# Mutating a helical minibinder against a Tat pathway signal sequence domain protein

The starting design was a 63-residue minibinder that laid two helices across strands and loops of a Tat pathway signal sequence domain protein from Micromonosporaceae. All structures and outcomes here were predicted computationally, and none was tested by experiment.

Target sequence: MTIDLSGPPPSGPPGFSRRHLLVSAACGLAGGVAGTWAVIRFRVPGPPDVDAATVAAVEAARVTERFVDLPTPGPSATVIVGRSGRCTVTVGATIVYGSSTDDVLSQGGAVAFELTGANARPPSLAGAGRSFLSVSGVEHPYTVTQSFTATTVIDGLRPGRTTFTAKYRADGNAPVPVFFSHRTIHVSTLGSR

Starting binder: MSEKEKKELLDELKEINEEIIDILEALVKKNQDDSEIANELFLAIMVVGRDYQRAKKAIRNAS

Backbone model:
């Protein structure tokens, strides 16, 4: 007997009553945890009509035909595309590349974006940003650090949740990587209806 | 030098160059917050690239 109350006694066997209290407490705790999780989950705002992200980490990129992920993935932005089916997308990065003294070297890089979710589109040159240089005749090797962005309006999108992910490549003929850092993406929907 | 020998040397050179560049890339990432060191490492990468191209030309042009 664990309860010393003057009110009506609990029904059922004494050992069974203790088990009911422990089960009820466990159910209360589980229900409290589940309820808290559900409130947190459902109170999280849906994706905005504007979203942006930045990845600061320095990553090497190689010359490839396709736009690819870097070892530190992203950035990405998720929005709900409206009935207009249009978004403004800005991609950008800081890029470091260089040159030598012997030959014409061309080196640079490009950033594009992939769509997933309600809209699926591979990265493409439409709306891609590029930083590129061809140099010759320099006496000493040097580096170039440059920040660049590119903005485009993309249309023909289906309404719905869409994730835009920046993808990268190096361009040119130099046998060394380029380095991207402070990689950015910004997406705005055009019209909410 | 035979074409087989040239190919073998070019393959070895490529492997060595990739190893050196991988080390320098790792050092760039490790030192990314120190701009002076990072710039020196970027320059080292450019020098290695230049020397790789020079070595490739020498092997291809060997008689």
């Amino acid at each position: 007997m664990t309860i010393d109350l003057s009110g009506p006694p609990p029904s059922g066997p004494p050992g069974f009553s203790r088990r009911h209290l422990l089960v009820s407490a466990a159910c209360g705790l589980a229900g409290g945890v589940a309820g808290t999780w559900a409130v947190i989950r459902f109170r999280v705002p849906g994706p905005p009509d504007v979203d942006a992200a930045t990845v600061a980490a320095v990553e090497a990129a190689r010359v490839t035909e396709r736009f690819v992920d870097l070892p530190t993935p992203g950035p990405s932005a998720t929005v709900i595309v409206g009935r207009s089916g249009r978004c403004t997308v800005t991609v950008g990065a800081t890029i470091v590349y260089g040159s030598s003294t012997d030959d014409v070297l061309s080196q640079g890089g490009a950033v594009a974006f992939e769509l997933t979710g309600a809209n699926a589109r591979p990265p493409s040159l439409a709306g891609a940003g590029r930083s590129f240089l061809s140099v010759s005749g320099v006496e000493h090797p040097y580096t170039v650090t440059q920040s660049f962005t590119a903005t485009t309006v993309i249309d023909g999108l289906r309404p719905g949740r869409t994730t835009f992910t920046a993808k990268y490549r190096a361009d040119g003929n130099a046998p060394v990587p380029v380095f991207f850092s402070h990689r950015t993406i910004h997406v705005s929907t055009l019209g909410s209806r | 030098m035979s074409e087989k020998e040239k190919k073998e040397l070019l393959d070895e050179l490529k492997e060595i160059n990739e190893e050196i560049i991988d080390i320098l890339e790792a050092l760039v990432k490790k030192n990314q917050d120190d701009s002076e060191i990072a710039n020196e490492l970027f320059l080292a990468i450019m020098v290695v690239g230049r020397d790789y191209q020079r070595a490739k030309k020498a092997i291809r042009n060997a008689s």

On helix 1, Ile21, Glu25 and Val28 covered target Pro177 and Phe179, while Asp22 and Glu25 paired with target Arg62, and Lys29 with target Glu59. Gln32, in the connecting loop, hydrogen-bonded to the backbone of target Val58.

On helix 2, Phe42, Ile45 and Met46 rested on a patch formed by target Val96, Gly98, Val176 and Phe179. Binder Leu43, Val47 and Arg50 gathered around target Pro141, and binder Tyr52 and Gln53 met target Pro175. Binder Arg54 and Lys57 formed salt bridges with target Asp102 and Asp103, respectively.

Each mutant was made from, and compared with, the best binder so far, called the incumbent.

## p.Arg54Lys

Placed in the starting design, p.Arg54Lys left predicted binding about where it was. Lysine kept the positive charge that had paired with target Asp102, but the mutant could not be placed reliably, so the fate of that salt bridge was unknown. The incumbent stayed.

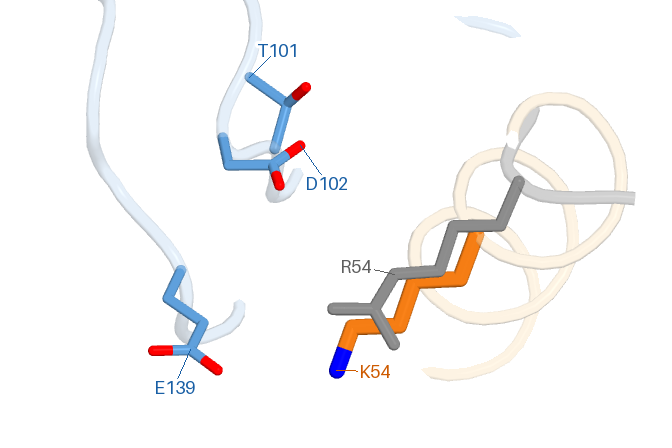
The p.Arg54Lys site, with the old side chain in gray, the new one in orange, and target Thr101, Asp102 and Glu139 in blue. Throughout, dashed lines are the polar contacts of just the one model drawn; the text counts only contacts that most of the models share.

## p.Leu43Glu + p.Arg54Met

Modeling suggested that, upon p.Leu43Glu + p.Arg54Met, the binder lost affinity, and the pair was dropped. Leucine had lain against target Pro141 and Tyr142, where a carboxylate might be costly to bury, and methionine could not form a salt bridge with target Asp102. Either mutation could have been responsible, and the new pose was uncertain.

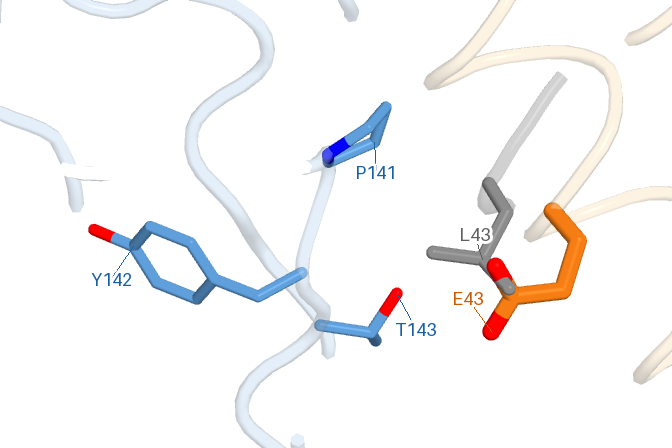
The p.Leu43Glu site beside target Pro141, Tyr142 and Thr143.

## p.Ile21Tyr + p.Arg54Tyr

With p.Ile21Tyr + p.Arg54Tyr, the binder was predicted to grip the target less well. A bulky ring replaced the isoleucine touching target Pro177, and another removed the charge facing target Asp102. Crowding and lost charge pairing were both plausible causes, but no dependable pose emerged. Neither mutation was kept.

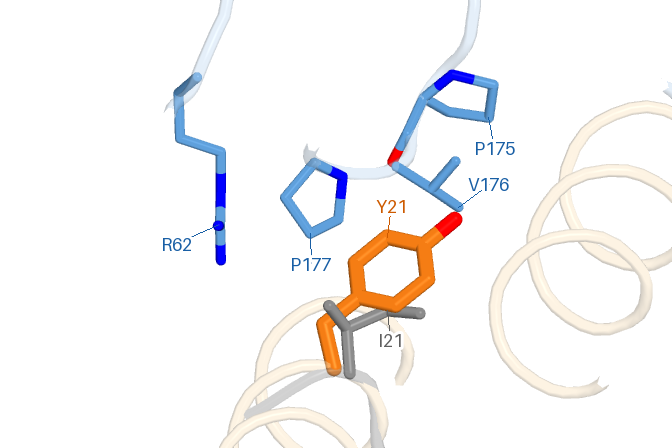
The p.Ile21Tyr site, overlaid on the earlier pose, with target Arg62, Pro175, Val176 and Pro177.

## p.Met46Gln

When p.Met46Gln was introduced into the incumbent, predicted binding improved greatly. Methionine had rested on target Gly98 and Val176. Glutamine lay against target Gly98 and Ser99 and hydrogen-bonded to target Gln107 and the backbone of Ser99 and Ser100. Binder Ile21 also gained contact with target Val176.

An amide can both donate and accept hydrogen bonds, so glutamine probably satisfied polar groups that methionine could not. This mutant became the incumbent.

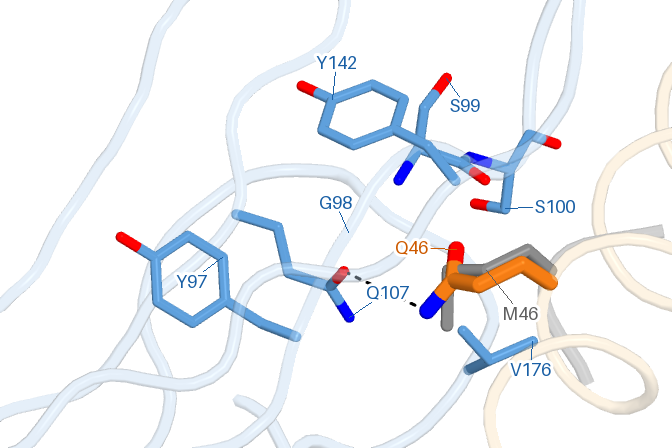
The p.Met46Gln site among target Gly98, Ser99, Ser100, Gln107 and Val176.

## p.Glu25Asp + p.Gly49Lys

For the binder carrying p.Glu25Asp + p.Gly49Lys, modeled association was strongly disfavored relative to the incumbent. Glu25 had touched target Ala60 and Phe179 while pairing with Arg62, a reach that the shorter aspartate might lack. Gly49, on helix 2, had only grazed target Ser100, Pro175 and Val176, perhaps in a gap too narrow for lysine. Without a trustworthy pose, both explanations remained guesses. The pair was discarded.

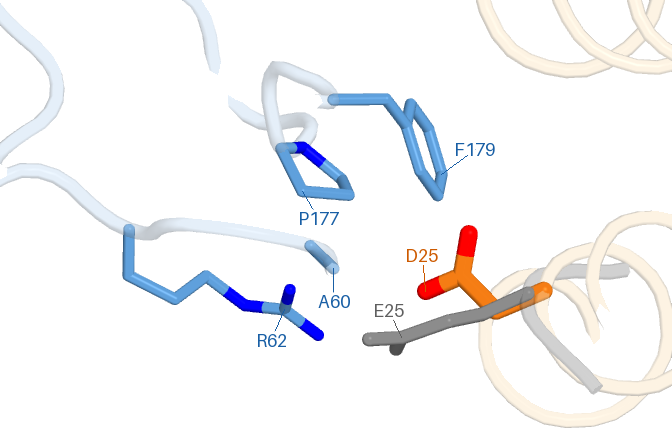
The p.Glu25Asp site, overlaid on the earlier pose, with target Ala60, Arg62, Pro177 and Phe179.

## p.Ile45Val

Under p.Ile45Val, computed affinity moved upward, and the mutation was carried forward. Valine, one carbon smaller, preserved isoleucine's contacts with target Val176 and Phe179, while binder Val28 newly reached target Val58. The smaller side chain may have let the helices settle more comfortably.

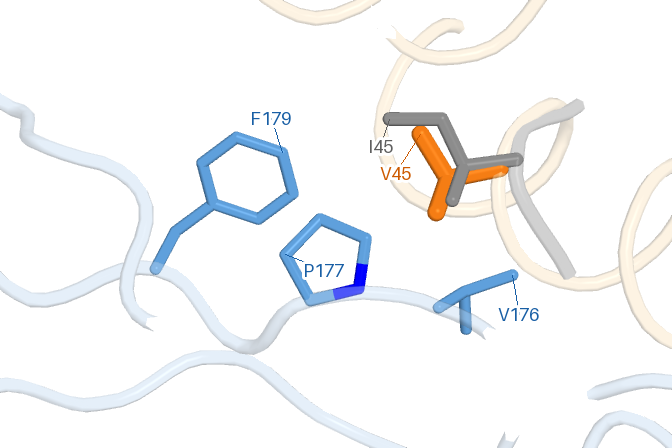
The p.Ile45Val site facing target Val176, Pro177 and Phe179.

## p.Gln46Lys + p.Gln53Glu

Placed in the incumbent, p.Gln46Lys + p.Gln53Glu shifted predicted binding sharply for the worse and was rejected. Gln46 had hydrogen-bonded to target Ser99, Ser100 and Gln107, and binder Gln53 had touched target Thr101 and Pro175. Turning these neutral amides into charged groups may have made them harder to bury, but the pose was unresolved and neither mutation could be blamed alone.

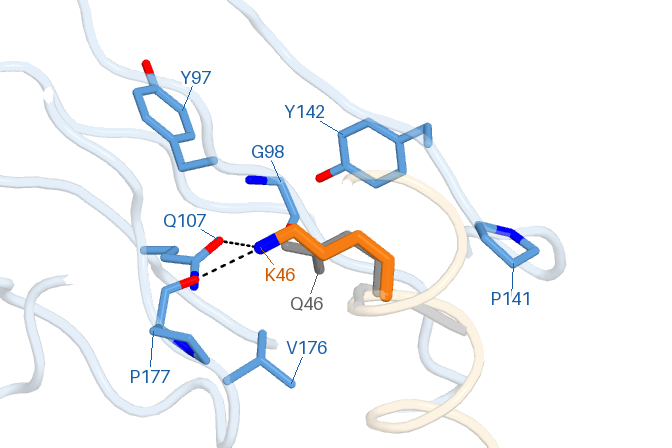
The p.Gln46Lys site with target Tyr97, Gly98, Gln107, Tyr142 and Val176.

## p.Val45Leu

Modeling suggested that p.Val45Leu cost the binder much of its affinity. Leucine still touched target Phe179 but lost Val176. Elsewhere, binder Val28 and Lys29 stopped packing against target Val58 and Glu59, and binder Gln46 lost its hydrogen bond to target Gln107.

Leucine is the same size as the original isoleucine, so shape probably mattered: valine and isoleucine branch next to the backbone, whereas leucine carries its bulk farther out. Valine stayed.

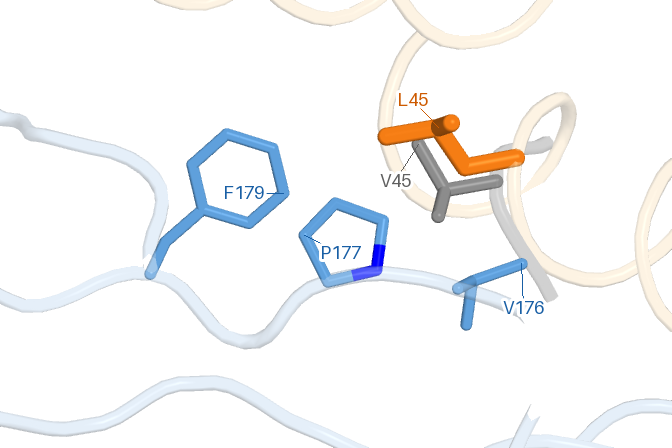
The p.Val45Leu site facing target Val176, Pro177 and Phe179.

## p.Lys14Trp + p.Gln53Met

With p.Lys14Trp + p.Gln53Met, the binder was predicted to grip better, and both mutations were kept. Lys14, on helix 1, had made no lasting contact, whereas tryptophan reached target Pro175. Methionine retained glutamine's contact with that proline but not with target Thr101. Binder Asn17 gained a hydrogen bond to the same proline's backbone, while binder Glu25 left target Pro177. Nonpolar cover for the proline ring may have helped, though the two mutations' contributions could not be separated.

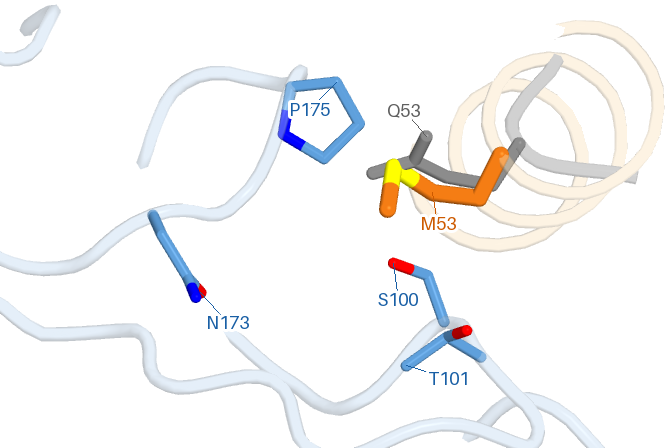
The p.Gln53Met site near target Ser100, Thr101, Asn173 and Pro175.

## p.Arg50His + p.Arg54Lys

When p.Arg50His + p.Arg54Lys was introduced, predicted binding was essentially unchanged. Histidine still lay against target Ser100 and Pro141, but the backbone-to-backbone hydrogen bond with Ser100 disappeared, and lysine did not sustain the salt bridge to target Asp102. The contacts did not explain why these losses cost so little. Both arginines remained.

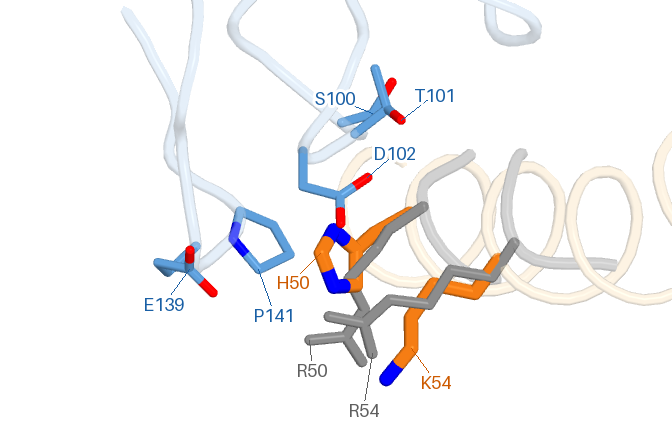
The p.Arg50His + p.Arg54Lys sites with target Ser100, Asp102 and Pro141.

## p.Gln46Glu

For the binder carrying p.Gln46Glu, computed association was disfavored relative to the incumbent. Glutamate kept the contact with target Gly98 and the hydrogen bond to Gln107 but no longer touched Ser100, and binder Trp14 came off target Pro175. Glutamate and glutamine are nearly identical in shape, so the added charge or the missing hydrogen-bond donor was the likely cause. Glutamine was retained.

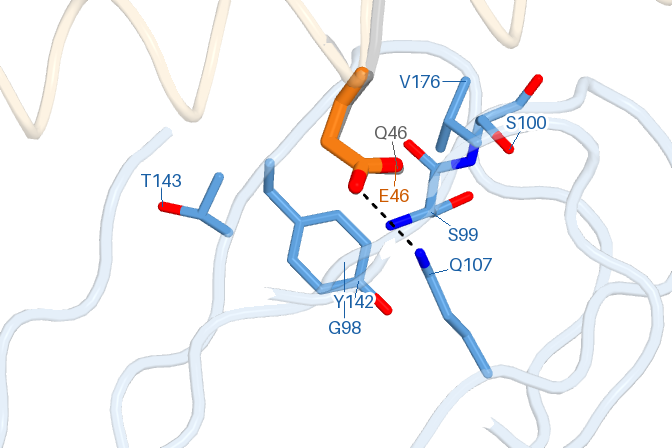
The p.Gln46Glu site among target Gly98, Ser99, Ser100 and Gln107.

## p.Asn17His + p.Asp22His

Under p.Asn17His + p.Asp22His, predicted affinity rose, giving a new incumbent. On helix 1, His17 preserved asparagine's hydrogen bond to the backbone of target Pro175, while His22 only brushed target Arg62, which had paired with the aspartate. The pose shifted: binder Glu25 regained target Pro177, binder Trp14 left target Pro175, and binder Lys57 lost its salt bridge to target Asp103. These exchanges did not readily explain the gain, which could not be assigned to either histidine.

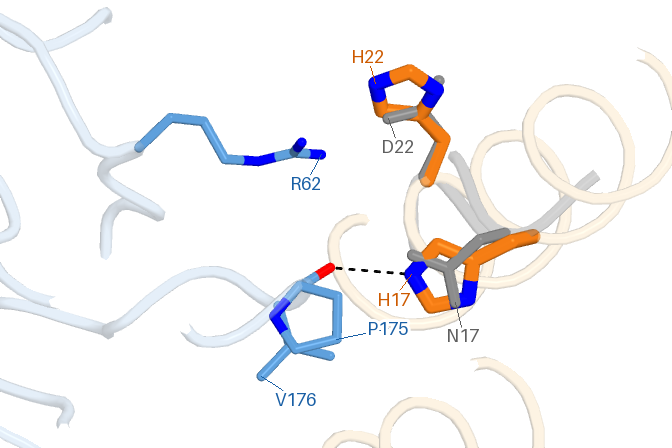
The p.Asn17His + p.Asp22His sites with target Arg62, Pro175 and Val176.

## p.Leu43Met + p.Ala55Gly

Placed in the incumbent, p.Leu43Met + p.Ala55Gly left modeled binding about where it was. Methionine kept leucine's contacts with target Pro141 and Tyr142, though not Thr143, suggesting that another nonpolar side chain could serve. Binder position 55, on helix 2, had no stable contact before or after. Neither mutation was adopted.

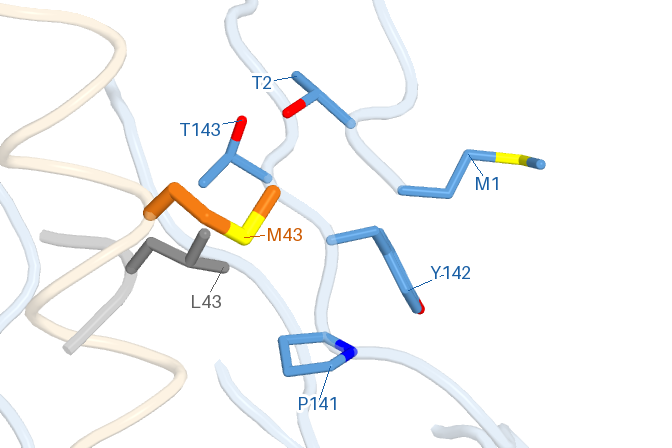
The p.Leu43Met site beside target Pro141, Tyr142 and Thr143.

## p.Val28Ala

Modeling suggested that, upon p.Val28Ala, the binder retained its affinity. Valine had rested on target Val58 and Phe179, whereas alanine merely skimmed Phe179. New contacts from binder Gln32 to target Ala57 and from binder Phe42 to target Val58 may have compensated. The incumbent kept valine.

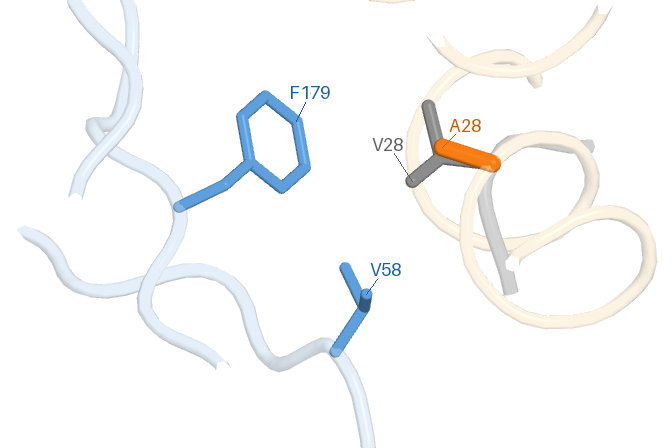
The p.Val28Ala site with target Val58 and Phe179.

## p.Tyr52Lys

With p.Tyr52Lys, the predicted grip weakened, so tyrosine stayed. Lysine still touched target Pro175 and added a hydrogen bond to its backbone, while binder His17 lost its own. Binder Trp14 returned to that proline, and binder Gln32 gained contact with target Ala57 and a hydrogen bond to the backbone of target Ala56. Losing the aromatic ring or the histidine's bond may have outweighed these additions.

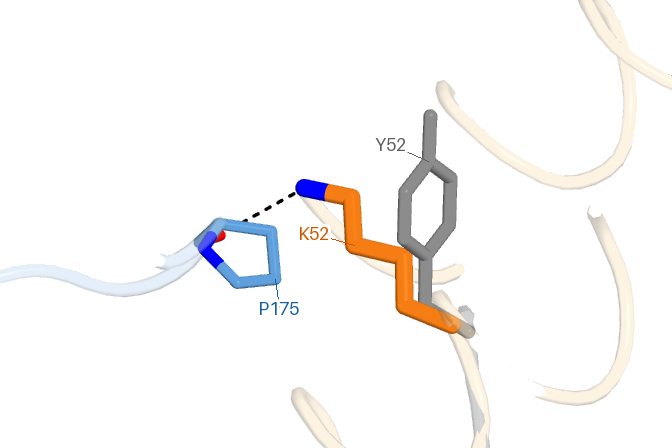
The p.Tyr52Lys site beside target Pro175.

## The design carrying p.Lys14Trp + p.Asn17His + p.Asp22His + p.Ile45Val + p.Met46Gln + p.Gln53Met

The last incumbent was the best overall, with a confidently modeled interface and far better predicted binding than the starting design.

Final binder: MSEKEKKELLDELWEIHEEIIHILEALVKKNQDDSEIANELFLAVQVVGRDYMRAKKAIRNAS

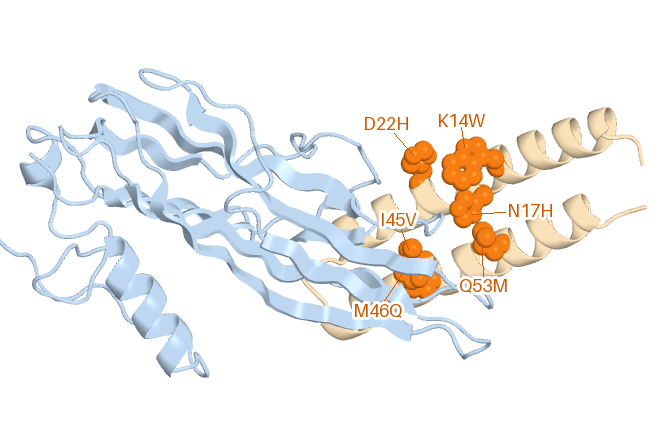
The whole final complex, with the target in pale blue, the binder in pale orange and side chains that differ from the start as orange spheres.

## What the predictions favored

The clearest preferences lay on helix 2. At binder position 46, a neutral amide facing target Gly98 to Ser100 and Gln107 was favored over methionine or glutamate. Its hydrogen bond to Gln107 persisted in the final design, although its early bonds to the target backbone did not. At binder position 45, compact valine suited target Val176 and Phe179 best.

Around this center, the favored design kept nonpolar side chains: Phe42 against target Val96 and Phe179, Ile21 against target Val176 and Pro177, Leu43 and Val47 against target Pro141, and Tyr52 and Met53 against target Pro175. Binder His17, Gln32 and Arg50 hydrogen-bonded to the target backbone. Salt bridges joined binder Glu18 and Glu25 to target Arg62, binder Lys29 to target Glu59, and binder Arg54 to target Asp102, though the last appeared dispensable. Binder position 28 tolerated a smaller side chain.

The predictions argued against leucine at binder position 45, glutamate at 46 and lysine at 52. More tentatively, because these came only in paired mutations, they discouraged tyrosine at 21, a shorter acid at 25, an acid at 43 or 53, lysine at 46 or 49, and an uncharged residue at 54.